Minibinder variants against a hydrogenase expression/formation protein

The target is a hydrogenase expression/formation protein from Pseudomonadota.

Target sequence: MNLNDNSAMFASTANHQAPLLPAAMQRLAESENCCWVSTATLAEFLAQPGDAALLIWSDPVKFPECIDVAVVLPELRSALSEGGTSRFRVGVVARGDEFAVGDRFGALRRPSLVFLRDGQYVATIPGMRDWDVFLNEARAALQAPPTRPPSIAMPARAATVN

Starting binder sequence: MEVRKGYSVAPLIKGDHVTLVVYDPNDPKEVEKVMKAIKEMDYKELKKAIREAISLPRKYGIPPEYREGFLKLIRAYILSL

All structures and binding outcomes below are predicted by computation, and none was measured in an assay.

The first mutant puts Tyr43Asp/Lys47Ile/Arg67Met/Leu79Met into the starting binder and comes out far behind in the prediction. In the start, Tyr43 and Lys47 on helix 2 rest against target Arg27 and Val71, respectively. On helix 3, Arg67 forms a salt bridge with target Asp130, and Leu79 lies against target Pro22, Pro60 and Ile67. The mutant cannot be placed reliably on the target, and no single mutation can be blamed. The start remains the template, the best design so far and the base for the next mutant.

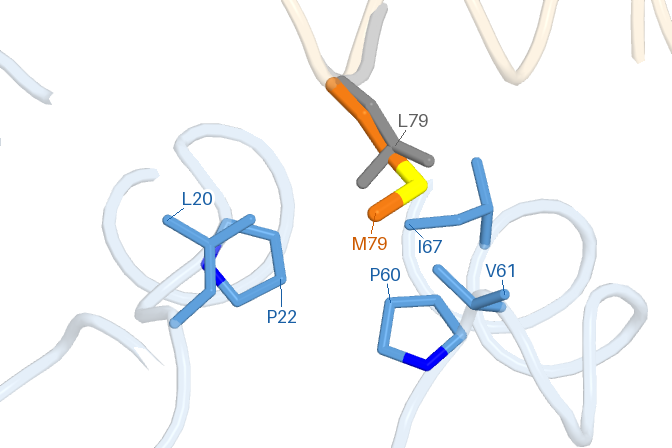
Leu79Met with the mutant laid onto the template's pose, showing the old side chain in gray, the new one in orange, and target Leu20, Pro22, Pro60, Val61 and Ile67 in blue. Dashes in these pictures mark polar contacts in a single prediction; some don't hold up in repeat predictions, and the text doesn't count them.

Tyr43Phe/Ile50Met/Arg67Lys/Ile78Met also falls far behind the template. Binder Ile50, on helix 2, normally sits against target Asp68, Val71 and Val72, while Ile78 on helix 3 meets target Ile67. Each mutation keeps the broad character of its side chain, yet together they leave no dependable binding pose. Flexible methionines may fit this largely nonpolar patch less well than branched isoleucines, but their effect cannot be separated from the changes at 43 and 67.

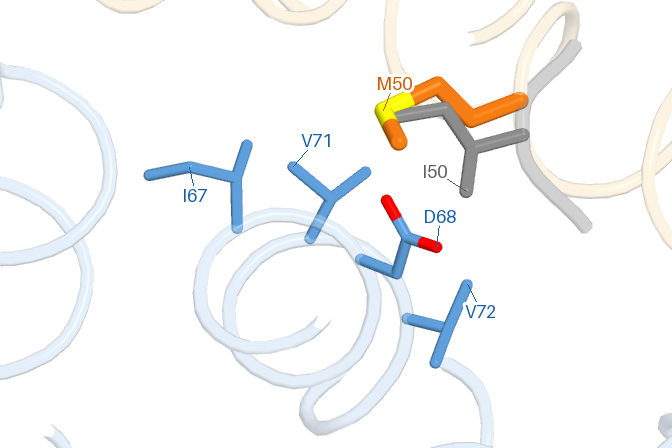
Ile50Met beside target Ile67, Asp68, Val71 and Val72.

Arg51Lys comes out ahead in the prediction. At this helix 2 position, arginine and lysine both lie against target Glu75 and Trp131 and form a salt bridge with the glutamate. Lysine keeps the positive charge that suits the acid and a hydrocarbon stem that suits the tryptophan ring, but the unchanged contacts do not explain the gain. This mutant becomes the template.

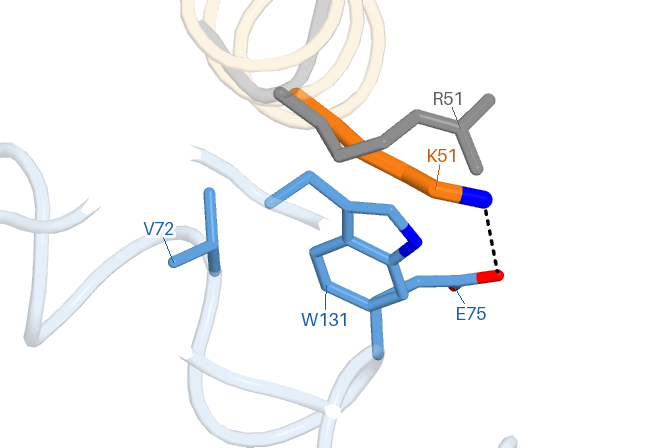
Arg51Lys with target Val72, Glu75 and Trp131.

With Lys47Ala, the design moves far ahead of the template. Alanine keeps the contact that lysine made with target Val71, and the differences appear elsewhere along helix 2. Binder Tyr43 now also reaches Val71, and binder Ser55 gains a hydrogen bond to target Asp130. Binder Ile54 picks up Asp130 too, while giving up target Val72 and Trp131, including its backbone hydrogen bond to the latter. A methyl group plausibly suits the nonpolar valine better than a long charged chain and lets the helix settle differently. Ala47 joins Lys51 in the template.

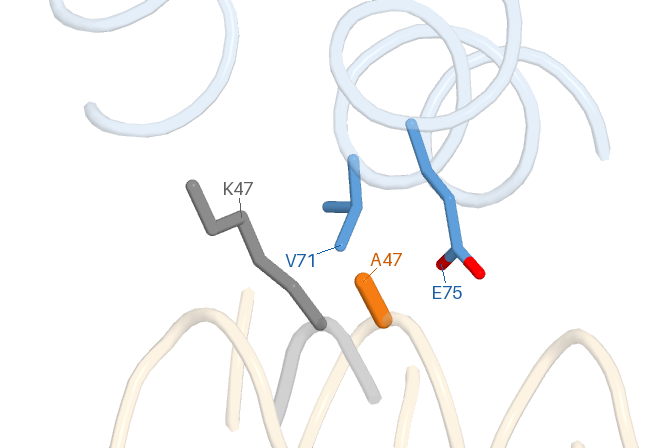
Lys47Ala near target Val71 and Glu75.

Ser55Lys lands behind in the prediction. The serine's hydrogen bond to target Asp130 disappears, and the lysine only grazes Asp130 and Trp131. Binder Arg58 also loses its packing against target Asp132. A positive charge near aspartates might look attractive, but it forms no salt bridge here, perhaps because lysine is too long for the gap that serine spans. The template keeps Ser55.

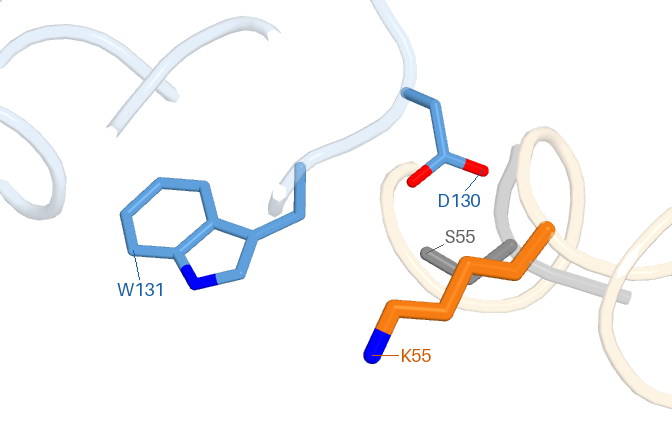
Ser55Lys next to target Asp130 and Trp131.

Lys51Arg finishes about level with the template. With Ala47 present, either side chain at binder position 51 leans on target Val72 and Trp131. The earlier advantage of lysine therefore seems to depend on the surrounding sequence. Lys51 stays.

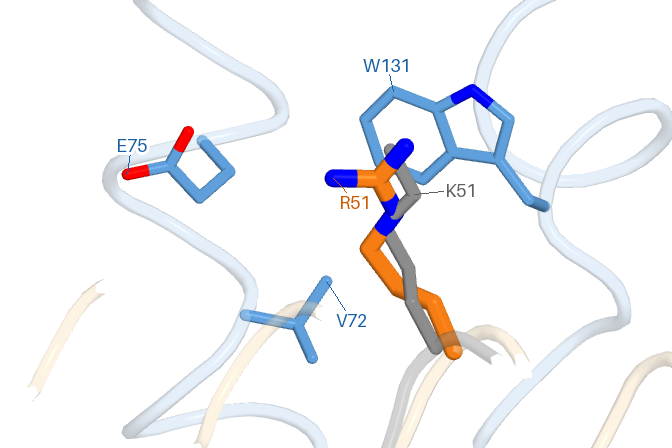
Lys51Arg with target Val72, Glu75 and Trp131.

The mutant Tyr43Leu/Arg58Val/Arg75Ile/Leu81Gly comes out behind. In the template, Tyr43 lies against target Arg27 and Val71, Arg58 on helix 2 forms salt bridges with target Asp130 and Asp132, and the terminal Leu81 brushes target Ala23. Arg75, on helix 3, runs along target Pro64 and Ile67 and pairs with Asp68. The mutant adopts a different pose, in which Leu43, Ile75 and Gly81 have no lasting contact and Val58 makes a backbone hydrogen bond to target Arg129. Removing positive charges that face an acidic surface is a possible cause, though no mutation is isolated. None is kept.

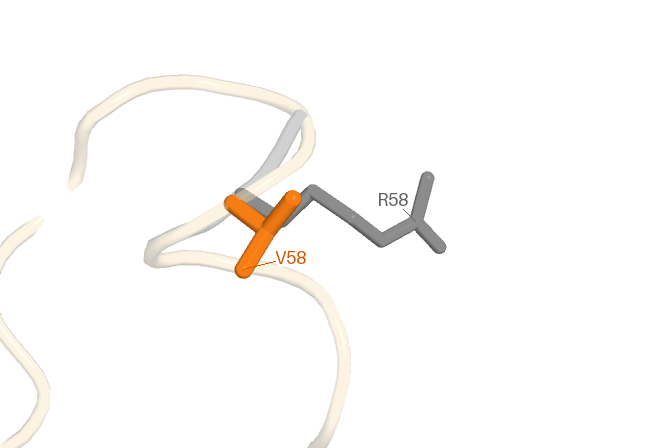
Arg58Val with the old binder laid onto the new pose, where no target residue is near enough to be drawn.

Ile50Asp/Lys51Leu/Arg75His/Leu79Tyr ends up far behind in the prediction. It has no trustworthy pose, so any explanation rests on the template's contacts. Asp50 would put a negative charge against target Asp68, Val71 and Val72, and His75 would probably lose the salt bridge to Asp68. Leu51 changes the side chain facing target Val72 and Trp131, while Tyr79 adds bulk at target Pro22 and Pro60. Any of these could contribute, and the template stands.

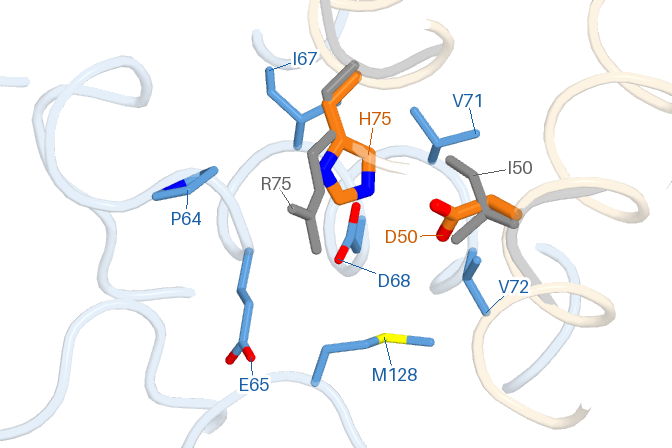
Ile50Asp and Arg75His with the mutant laid onto the template's pose, among target Pro64, Glu65, Ile67, Asp68, Val71, Val72 and Met128.

Arg75Lys alone puts the design far behind the template. The positive charge is retained, yet the binder no longer finds a reliable position. Arginine reaches farther than lysine, and its flat guanidinium group can offer several hydrogen bonds to a carboxylate. That geometry may be what lets it pair with target Asp68 while lying along Pro64 and Ile67. Arg75 is retained.

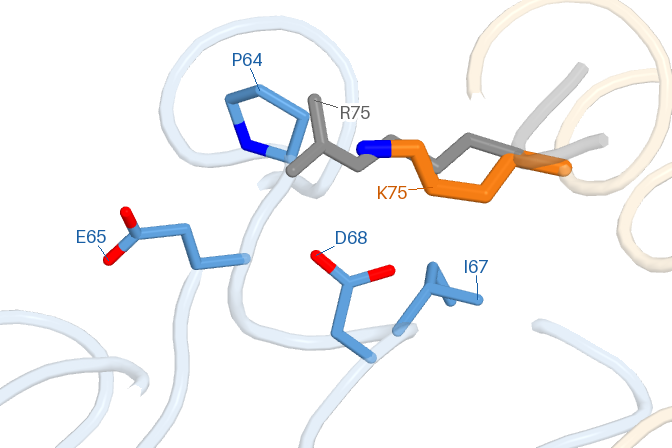
Arg75Lys beside target Pro64, Glu65, Ile67 and Asp68.

For Lys51His/Arg58His/Leu79Arg/Leu81Phe, the prediction is again far behind. Mostly neutral histidines replace the lysine facing target Val72 and Trp131 and the arginine paired with target Asp130 and Asp132. Arg79 brings a charge to the nonpolar rings of target Pro22 and Pro60, and Phe81 enlarges the side chain near target Ala23. The pose is too uncertain to show which change matters, and all are dropped.

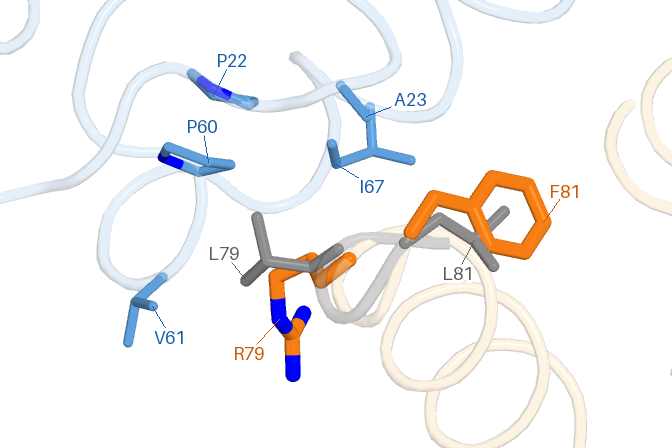
Leu79Arg and Leu81Phe with target Pro22, Ala23, Pro60, Val61 and Ile67.

Arg75Leu trails far behind the template. The binder shifts to another pose, where Leu75 has no persistent contact with the target. Leucine cannot form the salt bridge to target Asp68, and despite being nonpolar it does not take over the arginine's packing against Pro64 and Ile67. The template is unchanged.

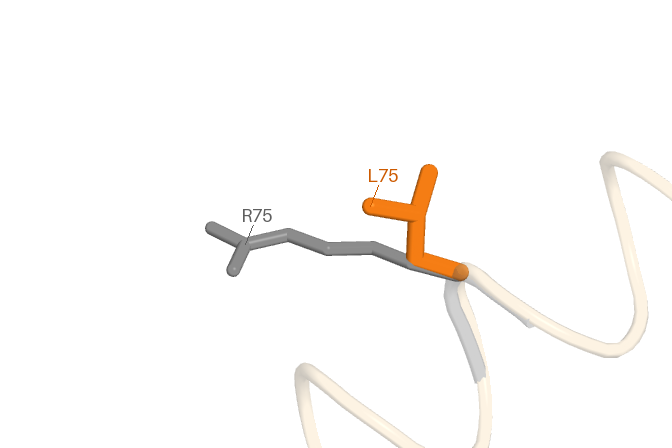
Arg75Leu with the old binder laid onto the new pose and no target residue close enough to draw.

Lys48Gln comes out about even in the prediction. Neither side chain at this helix 2 position holds a contact with the target, which probably explains why removing the charge matters so little. Lys48 remains in the template.

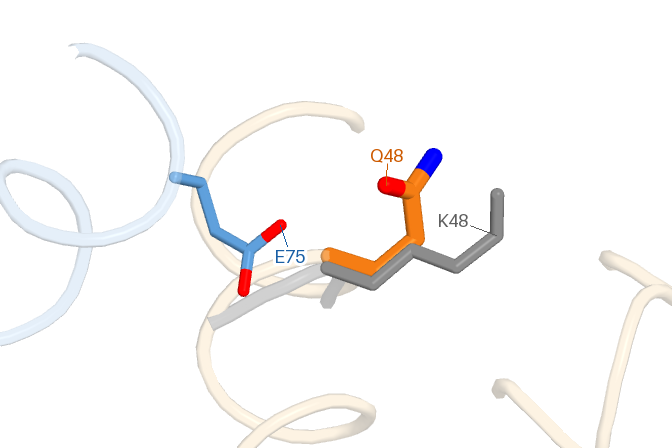
Lys48Gln and target Glu75.

Arg75Met comes out far behind. Methionine resembles the long stem of arginine but offers no charge to target Asp68, and the mutant has no well-defined placement. Taken with the lysine and leucine mutants, this suggests that neither charge nor a nonpolar chain is enough at binder position 75, and that the reach and head group of arginine matter. The template keeps its arginine.

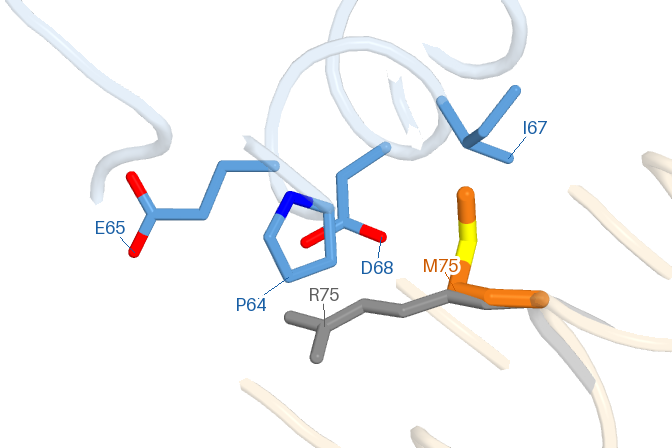
Arg75Met with the mutant laid onto the template's pose, near target Pro64, Glu65, Ile67 and Asp68.

Ala47Glu/Ser55Arg/Arg58Asn/Arg75Met falls behind the template in the prediction. The binder sits differently, with Glu47, Arg55 and Met75 making no stable contact. Gone are the packing of Ala47 against target Val71, the hydrogen bond from Ser55 to target Asp130, and the salt bridges of Arg58 and Arg75. Asn58 merely skims target Pro126 and Arg129. The setback is smaller than for Arg75Met alone, which the contacts do not explain. Nothing is carried forward.

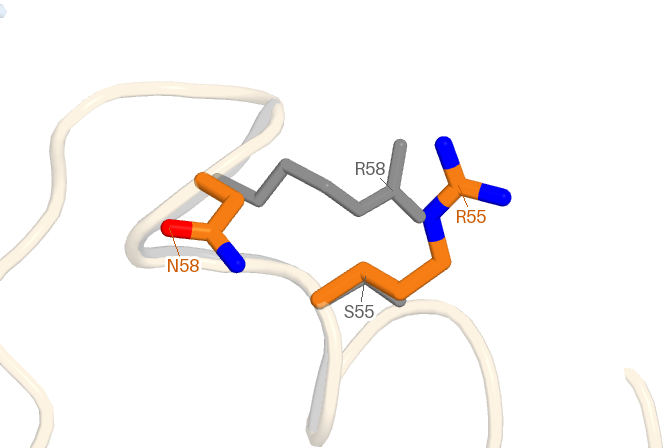
Arg58Asn and Ser55Arg with the old binder laid onto the new pose, with no target residue within drawing distance.

Tyr23Phe/Ile54Tyr/Arg58Ser/Tyr66His comes out ahead in the prediction. On helix 2, Ile54 touched only target Met128 and Asp130. Tyr54 spreads across target Asp68, Met128, Arg129, Asp130 and Trp131, forms a hydrogen bond to Asp68, and restores the backbone-to-backbone hydrogen bond with Trp131. Tyrosine seems well matched to this site, with a broad ring to lay against the target's loop and a hydroxyl to offer the aspartate.

In the same mutant, Ser58 gives up the arginine's salt bridges and only brushes target Asp132. Binder Arg67 regains its salt bridge with target Asp130, Ser55 loses its hydrogen bond to that residue, and Leu79 leaves target Pro22. Binder positions 23, on strand 2, and 66, on helix 3, have no regular target contact before or after. The contacts make Tyr54 a plausible contributor, but it is never tried alone, so the gain belongs to the set. All four mutations enter the template.

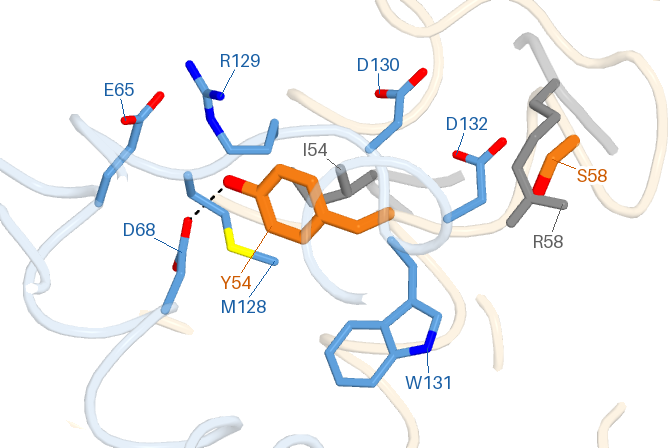
Ile54Tyr and Arg58Ser with target Glu65, Asp68 and Met128 through Asp132.

Lys48His leaves the design about level with this template. Lysine and histidine both make only glancing contact with target Glu75, consistent with a tolerant position at the rim of the interface. The mutation is not adopted.

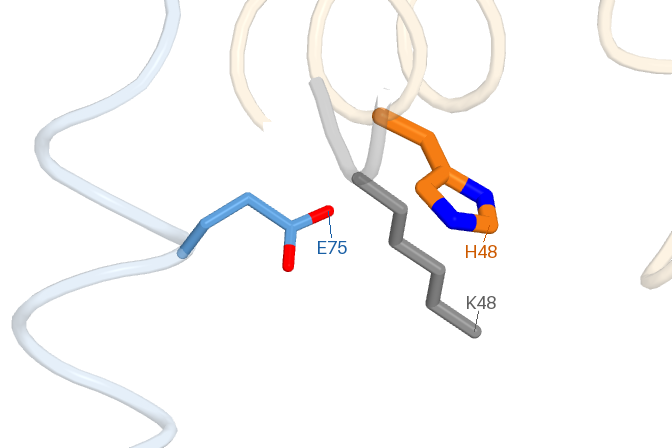
Lys48His and target Glu75.

Leu81Phe comes out neither clearly ahead nor behind in the prediction. The binder's last residue just reaches target Ala23 in either form, and the larger ring finds nothing more to rest on. Leu81 stays.

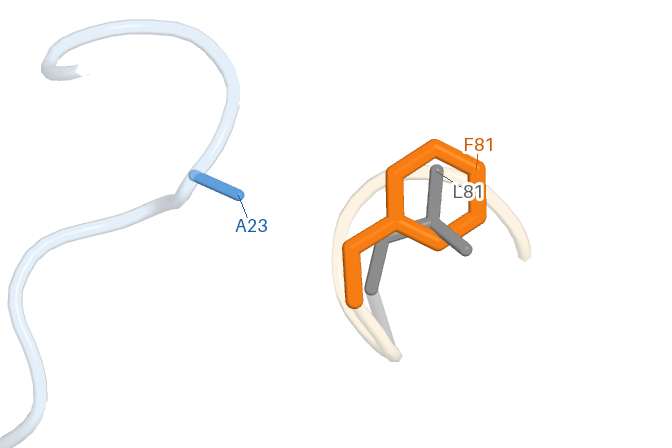
Leu81Phe beside target Ala23.

The best design overall is the start with Tyr23Phe/Lys47Ala/Arg51Lys/Ile54Tyr/Arg58Ser/Tyr66His. It comes out far ahead of the starting binder in the prediction, and its interface is modelled with confidence.

Final binder sequence: MEVRKGYSVAPLIKGDHVTLVVFDPNDPKEVEKVMKAIKEMDYKELAKAIKEAYSLPSKYGIPPEHREGFLKLIRAYILSL

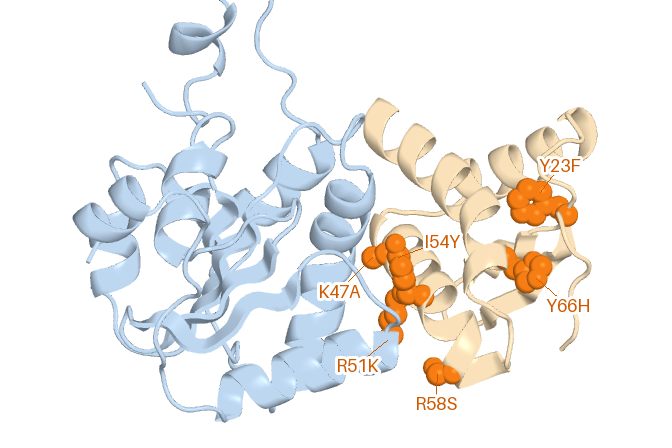
The whole final complex, with the target in pale blue, the binder in pale orange and the side chains that differ from the start as orange spheres.

The predictions favor a binder whose helices 2 and 3 cover the target's nonpolar patch at Ile67, Val71 and Val72 and supply partners for the acidic residues around it. The clearest preferences, each shown by single mutations, are arginine at binder position 75, paired with target Asp68, and a small alanine in place of lysine at 47, against target Val71. Position 51 suits a long, positive side chain beside target Glu75 and Trp131, with lysine matching or bettering arginine. The best design also has a tyrosine at 54 that spans target Asp68 and the stretch from Met128 to Trp131, although its support comes from a combined mutant.

The rest of the modelled interface uses an aromatic Tyr43 against target Arg27 and Val71, a positive Arg67 at target Asp130, and branched nonpolar side chains at 50, 78 and 79 over the patch and nearby target Pro60. These positions change only in groups, so their individual needs are less certain. Binder positions 48 and 81 tolerate the single mutations tried, and the salt bridges of Arg58 are dispensable in the final sequence. The predictions disfavor a lysine at 47 or 55 and every replacement tried for Arg75, even one that keeps its charge.